# Designing a nanobody against excinuclease ABC subunit C

The target is excinuclease ABC subunit C from Actinomycetes, possibly a single domain of it. The protein is part of the bacterial machinery that cuts damaged nucleotides out of DNA.

Target sequence: MAFVYILECSDGSLYTGSTDRDVEHRVWQHNHDDAWAANHTRRHRPVNLVWCASVPDAGRAFALEKQIQGWSRAKKLALIDGRLEDLPALSRSRSGQTP

Starting nanobody (VHH): QVQLAETGGGLVQPGGARTLSCAASESIEGIFSTGWYRQAPGKPRELVAEINIAGKITYGDSLKGRFTISRDNAANTVNLQMNNLAPEDTALYYCNALDLLDGEFDDYWGQGTQVTVSS

Here is the predicted structure of the unmutated complex.
């Protein structure tokens, strides 16, 4: 079992990651462990966990991380807020299908 | 629990075409991603195509251009159009749904439908 997660950084940016370990420990590493934190999270501490989900395996979690990393801020916020029904429309708004 | 049922498999001549259909027991509009995988004997299961809830389509590395995935929300099906089939496309094709509920992603699989391309 693994996890995919989103952190909110001090500058308001959203960071997407995955781990096959304890998510709370991973967040602690981002905040306190210069060797194991990502460059972006280290530069924009403190970071806070704003969303996570368990995933059946690490390979699946990594694939989901890469998908969500590519999402716009609006799509990530919809996921964080539990507004999955908004994701289709938010994807269309940048493709030239805006009203 | 999402239940998935595949149809459309069978024997196909080389160069031929076939459409696979997957019916879901729940609305596919609320499912995080839906798609098709395949497994040939002695090989690992591999992604053929998927559509996620944001509408992004991903094809397996060697399959883009010959295979097309689509959703029919009214019929609640995920369809795979396969063109220019070759013997290496012979496999058991599985419908997959990846659902997100209560902070958990779970995979659901159909029983599979066999596509056999004669040599």
């Amino acid at each position: 079992m693994a996890f995919v997660y989103i952190l909110e950084c001090s500058d308001g940016s959203l960071y997407t990651g995955s781990t096959d370990r304890d998510v709370e420990h991973r967040v602690w590493q981002h905040n306190h462990d210069d060797a194991w934190a990502a460059n972006h999270t280290r530069r924009h501490r403190p970071v806070n966990l704003v969303w996570c989900a368990s995933v059946p395996d690490a390979g699946r979690a990594f694939a989901l991380e890469k998908q969500i990393q590519g999402w716009s801020r609006a799509k990530k916020l919809a996921l964080i807020d539990g507004r999955l029904e908004d994701l289709p429309a938010l994807s269309r708004s940048r493709s030239g299908q805006t009203p | 629990q999402v239940q998935l049922a595949e149809t459309g498999g069978g024997l196909v001549q080389p160069g031929g075409a076939r459409t696979l259909s997957c019916a879901a027991s729940e609305s596919i509009e609320g499912i995080f991603s839906t798609g098709w995988y395949r497994q040939a004997p002695g090989k690992p299961r591999e992604l053929v195509a998927e559509i996620n809830i944001a509408g992004k389509i991903t094809y397996g590395d060697s399959l883009k251009g010959r295979f097309t995935i689509s959703r029919d929300n009214a019929a609640n099906t995920v369809n795979l159009q396969m063109n220019n089939l070759a013997p290496e496309d012979t496999a058991l094709y599985y419908c997959n749904a990846l659902d997100l509920l209560d902070g958990e992603f779970d995979d659901y699989w159909g029983q599979g439908t066999q596509v056999t391309v004669s040599s």

Residues are numbered sequentially along each chain, not by an antibody scheme. The target site combines strand residues (V4 and W51 through V55), loop residues (P56, D57, W71) and helical residues (R60, L64, Q67, K75, L79, L84, L87, P88, S91).

All structures and outcomes here are computed rather than measured, so real binding may differ. Each candidate is made from the incumbent, the best design so far, and compared with it. Edits always refer to binder residues.

## 1. L100W

In CDR3, the binder's L100 rests against target L84. The edit exchanges it for tryptophan.

The candidate underperforms in silico by a wide margin and is discarded. No reliable binding arrangement emerges, so there are no new contacts to read. Both side chains are hydrophobic, but the rigid indole may be too bulky here.

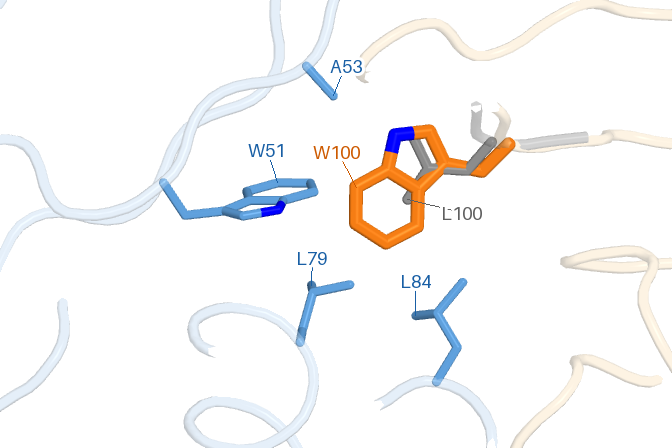
L100W near target W51, A53, L79 and L84, with the old side chain in gray, the new one in orange and target residues in blue. In every panel, a dashed line is a polar contact in that particular model; the text counts only contacts that most of the models share.

## 2. D99T, G103L and D106N

All these edits lie in CDR3. The binder's D99 has no consistent target contact, G103 forms a backbone hydrogen bond with target S54, and D106 grazes target P56.

Predicted affinity increases, and this candidate becomes the incumbent. L103 keeps the backbone bond and adds contact with target W51 and A53, while binder F105 now also leans on target S54. T99 and N106 contact the target no more than their predecessors did. Extra hydrophobic burial or the removal of negative charge could explain the gain, but no single edit can be credited.

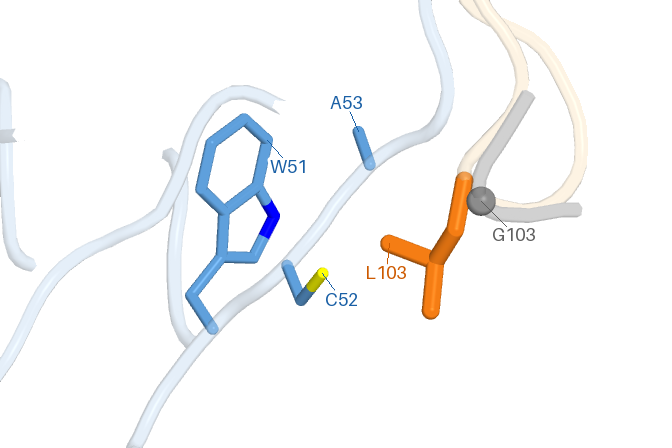
G103L beside target W51, C52 and A53.

## 3. K56R and F105Y

The binder's K56, in CDR2, only brushes target T98. F105, in CDR3, nestles among target V4, W51, A53, S54, V55 and L64, and its backbone hydrogen-bonds with that of S54.

Predicted binding is sharply reduced, and the incumbent stands. The binder cannot be placed with confidence. Burying a tyrosine hydroxyl in a largely nonpolar pocket is a plausible cost, although the arginine may also contribute.

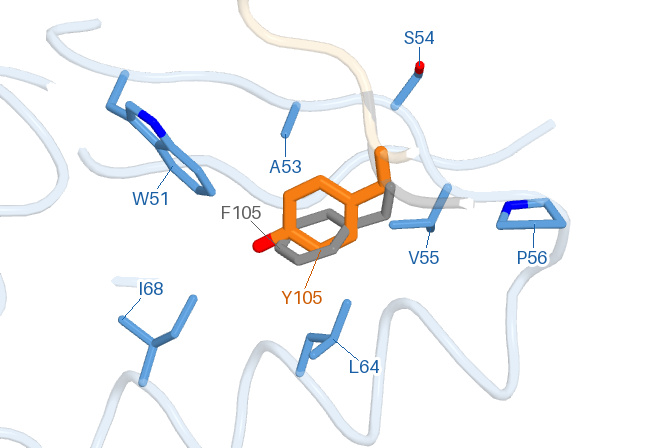
F105Y among target W51, A53, S54, V55, P56, L64 and I68.

## 4. L98W

The binder's L98, in CDR3, lies against target R60 and L64. Tryptophan takes its place.

This edit is expected to reduce affinity greatly and is dropped. W98 meets target V55, P56 and R60 but no longer L64. Binder N96 loses its hydrogen bond to R60, and F105 loses its packing against target S54. The larger ring probably cannot fit the leucine's space and unsettles its neighbors.

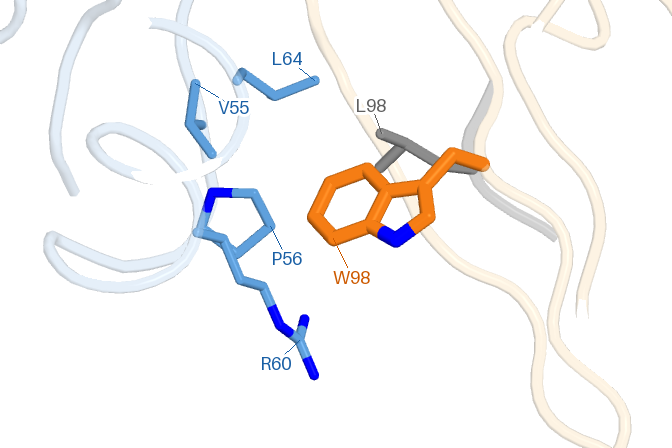
L98W with target V55, P56, R60 and L64.

## 5. S33A and E50F

The binder's S33, in CDR1, makes glancing contact with target R60. E50, in CDR2, forms a salt bridge with R60 and a hydrogen bond with target Q67.

The pair strongly underperforms in silico, so the incumbent stays. A33 has no persistent contact, while F50 and binder K56 lie against Q67. Phenylalanine can supply neither of the glutamate's polar interactions, which is the likeliest explanation, though this candidate alone cannot separate the edits.

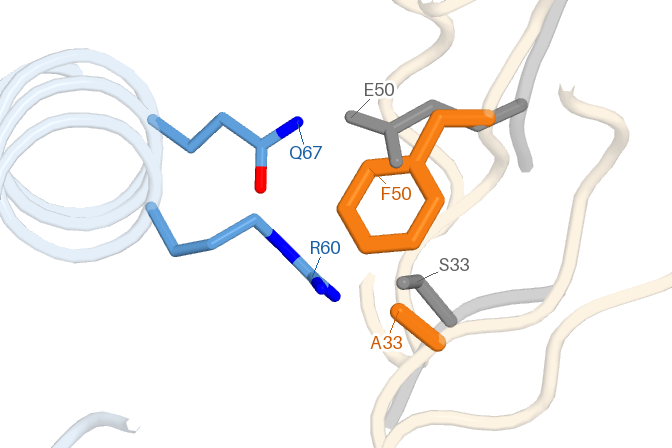
E50F and S33A near target R60 and Q67.

## 6. G55N

The binder's G55, in CDR2, makes no regular contact with the target. The edit gives it a small polar side chain.

Predicted binding is essentially unchanged, and glycine is retained. N55 just reaches target P88, apparently too lightly to matter.

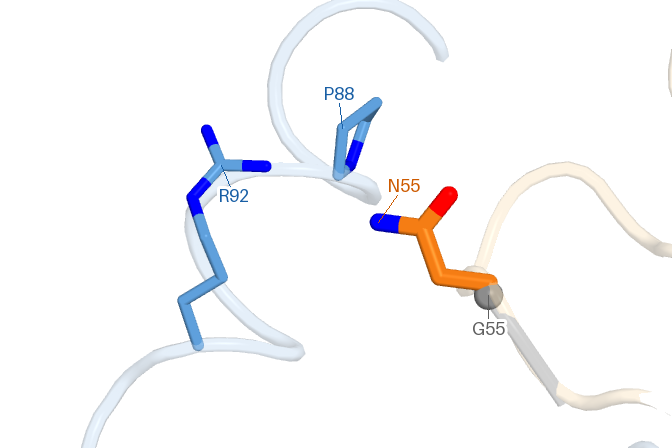
G55N near target P88 and R92.

## 7. E104S and F105I

In CDR3, the binder's E104 skims target S54, while F105 occupies the pocket between the target's strand residues and L64.

Predicted affinity falls steeply, and neither edit is kept. The model finds no dependable placement for the binder. Isoleucine is hydrophobic, but its shorter, branched shape may be a poor substitute for a flat ring. A contribution from E104S cannot be excluded.

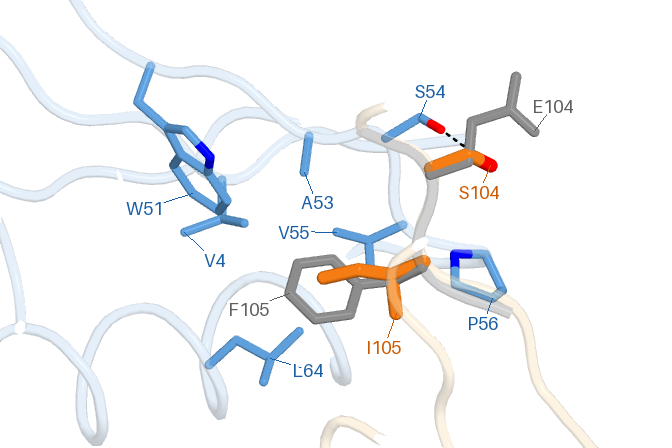
F105I and E104S with target V4, W51, A53, S54, V55, P56 and L64.

## 8. S33A and L101R

The binder's S33 lightly touches target R60, and L101, in CDR3, has no stable target contact.

This candidate outperforms the incumbent in silico and replaces it. Neither A33 nor R101 engages the target consistently, so the contacts do not explain the gain. S33A is evidently tolerable in this setting, which strengthens the suspicion that E50F causes the loss in candidate 5.

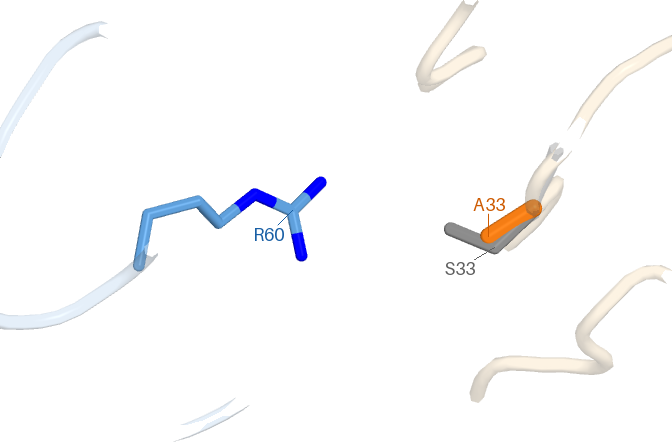
S33A near target R60.

## 9. I53V and F105K

The binder's I53, in CDR2, sits against target L87 and P88, and F105 fills its nonpolar pocket. The edits shorten the former and put a charge on the latter.

A large decrease in predicted affinity rules the candidate out. The binder shifts position, with V53 retaining only target L87 and K105 scarcely reaching target S54. Binder L100 moves from target L84 to W51 and A53, binder L98 leaves target L64, and binder E50 loses its bond to target Q67. The cost of burying a charge probably drives this rearrangement, though I53V is not tested alone.

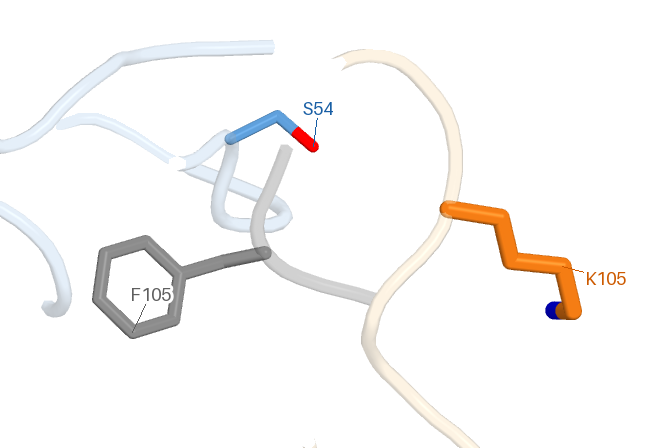
F105K near target S54, with the old binder laid onto the new pose.

## 10. D107Y

The binder's D107, in CDR3, forms a salt bridge with target R60. The edit swaps its charge for an aromatic ring and a hydroxyl.

Predicted affinity holds about level, and aspartate stays. Y107 lies against target P56 and R60 and hydrogen-bonds to target D57. The salt bridge disappears, as do the hydrogen bonds from binder Y37 and N96 to R60 and from binder E50 to target Q67. The new contacts seem to offset these losses.

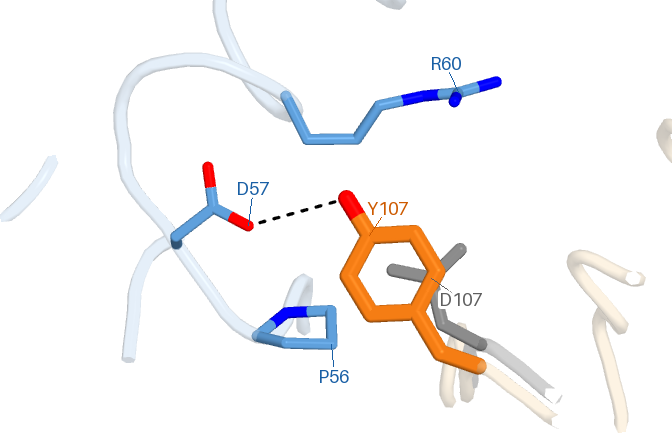
D107Y with target P56, D57 and R60.

## 11. F32L

In CDR1, the binder's F32 contacts target L64 and W71. Leucine keeps the position hydrophobic but removes the ring.

Predicted binding is much reduced, leaving the incumbent in place. No convincing complex is modelled. Since this is the only edit, the phenylalanine itself appears important, perhaps because leucine cannot span L64 and W71 as well.

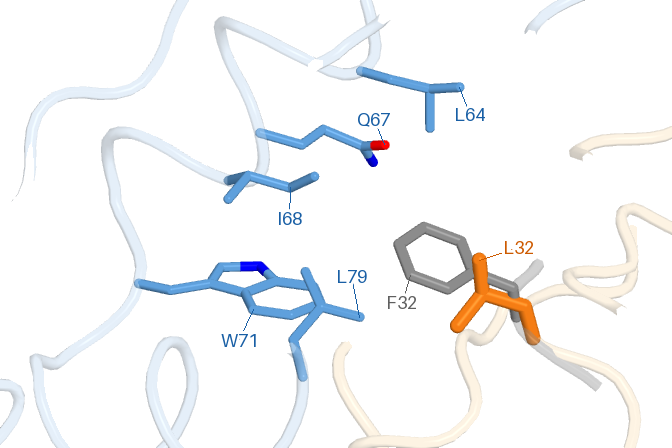
F32L among target L64, Q67, I68, W71 and L79.

## 12. F105L

Here the binder's F105 changes alone. Its contacts run from target V4 and W51, past A53 to V55, and across to L64.

The candidate heavily underperforms in silico and is set aside. L105 preserves the backbone bond to target S54 and contact with A53 and V55, but loses V4, W51 and L64. Binder L103 also parts from W51, and a new contact between binder E29 and target P88 does not compensate. Leucine seems too small to fill the pocket.

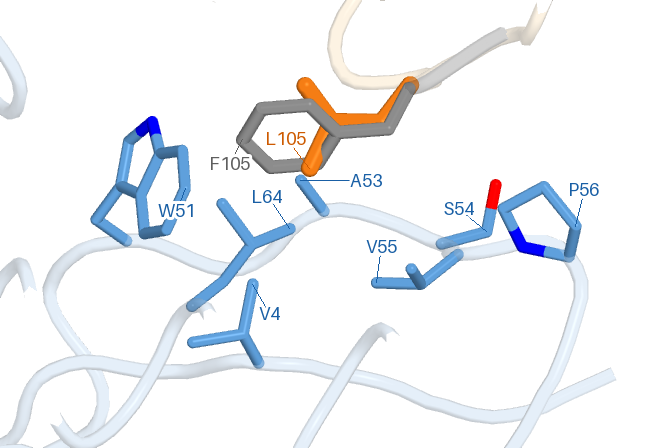
F105L with target V4, W51, A53, S54, V55, P56 and L64.

## 13. R101K and L103G

The binder's R101 has no lasting target contact. L103 covers target W51 and A53 and bonds to the S54 backbone.

Predicted binding is about the same, so R101 and L103 remain. K101 likewise stays clear of the target, and G103 keeps only the backbone bond. Unless the edits cancel, the leucine's packing adds little here, a reason not to attribute the gain in candidate 2 to G103L alone.

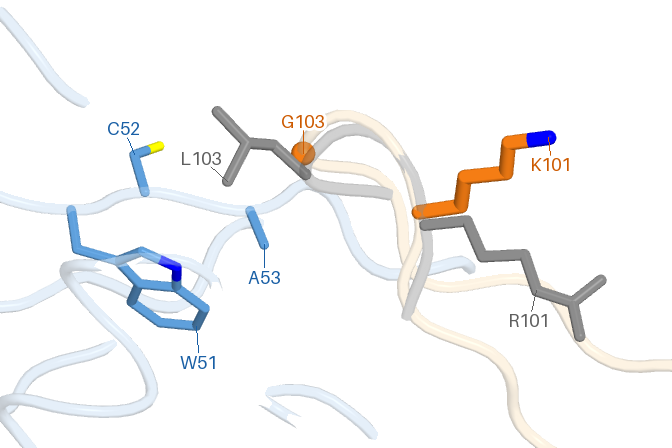
L103G and R101K, with target W51, C52 and A53.

## 14. F105S

Serine, which is small and polar, replaces the binder's F105 in the pocket lined by target V4, W51, A53, V55 and L64.

The edit is expected to reduce affinity severely and is not adopted. The binder's placement becomes uncertain. Serine presumably leaves the pocket empty, consistent with the leucine result.

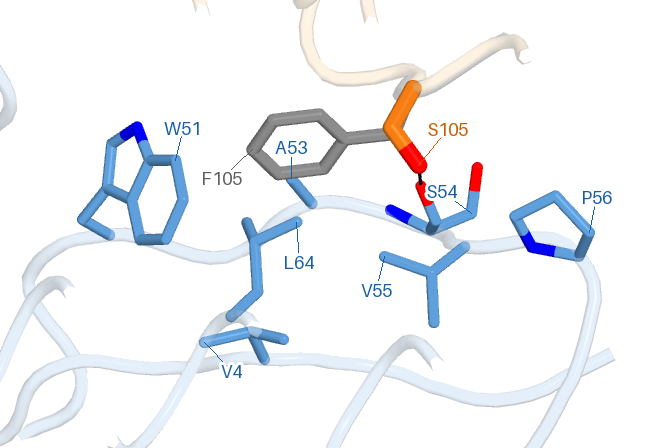
F105S with target V4, W51, A53, S54, V55, P56 and L64.

## 15. K56D

In the incumbent, the binder's K56 has no sustained target contact. The edit shortens this CDR2 side chain and reverses its charge.

Predicted binding is improved, making this the new incumbent. D56 gains a hydrogen bond to target W71. A carboxylate can accept such a bond from the indole NH, whereas lysine and arginine side chains are donors, which may explain the benefit.

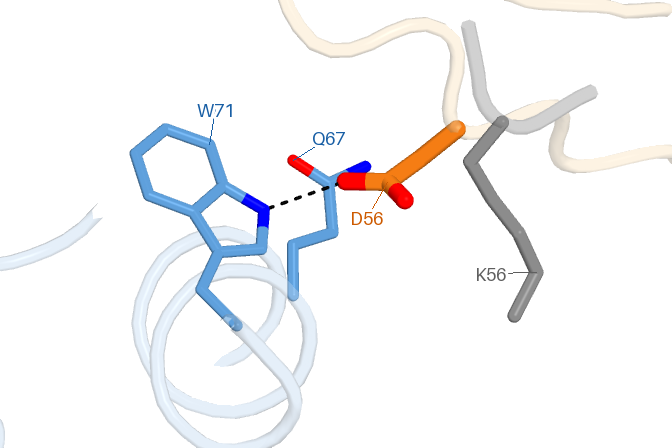
K56D near target Q67 and W71.

## 16. I31L

The binder's I31, in CDR1, does not reliably touch the target. The edit substitutes its isomer, leucine.

Predicted affinity shows no clear change, and isoleucine is kept. L31 also lies off the interface, so the target probably cannot distinguish the two shapes.

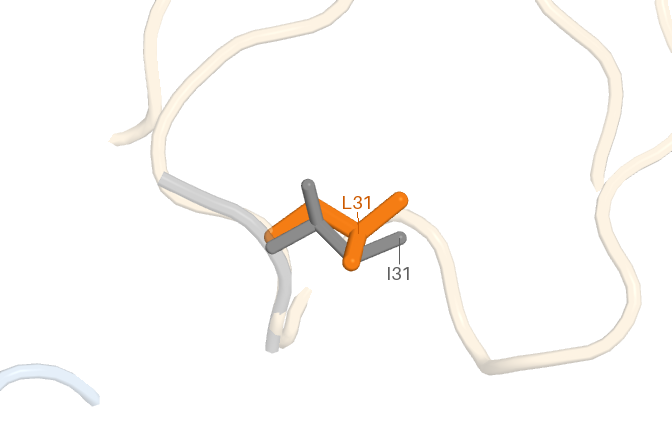
I31L, with no target residue close enough to be drawn.

## The resulting design

The best design is candidate 15, which carries S33A, K56D, D99T, L101R, G103L and D106N. It far outperforms the starting nanobody in silico, and its interface is modelled with confidence.

Final sequence: QVQLAETGGGLVQPGGARTLSCAASESIEGIFATGWYRQAPGKPRELVAEINIAGDITYGDSLKGRFTISRDNAANTVNLQMNNLAPEDTALYYCNALTLRDLEFNDYWGQGTQVTVSS

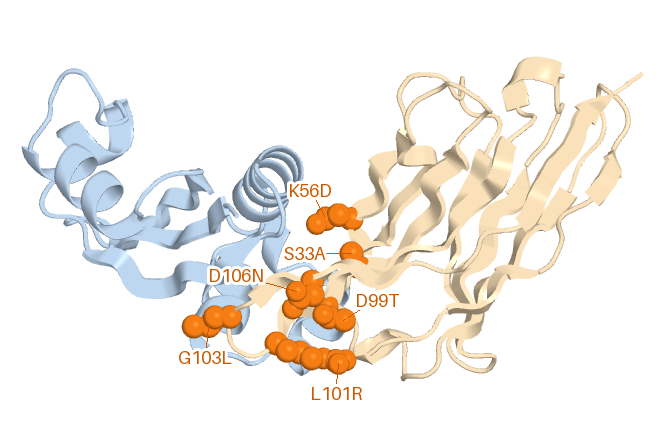
The final complex, with the target in pale blue, the binder in pale orange and side chains that differ from the start as orange spheres.

## What this target wants

The predictions favor phenylalanine at two binder positions: F105 in the pocket formed by target V4, W51, A53, V55 and L64, and F32 against target L64 and W71. Leucine falls well short at both, and every candidate that alters F105 fares much worse. At binder positions 98 and 100, which meet target L64 and L84, leucine is preferred to bulky tryptophan.

Among polar contacts, the predictions favor keeping binder E50 for target R60 and Q67, and placing aspartate at binder position 56 to bond with target W71. The backbones of binder positions 103 and 105 pair with target S54 throughout the incumbents. Binder positions 31, 55, 103 and 107 tolerate the alternatives tried.

The changes to avoid are those that shrink the phenylalanines or crowd the leucine sites, and probably those that bury polar groups in the F105 pocket or replace the charge of E50 with a hydrophobic ring.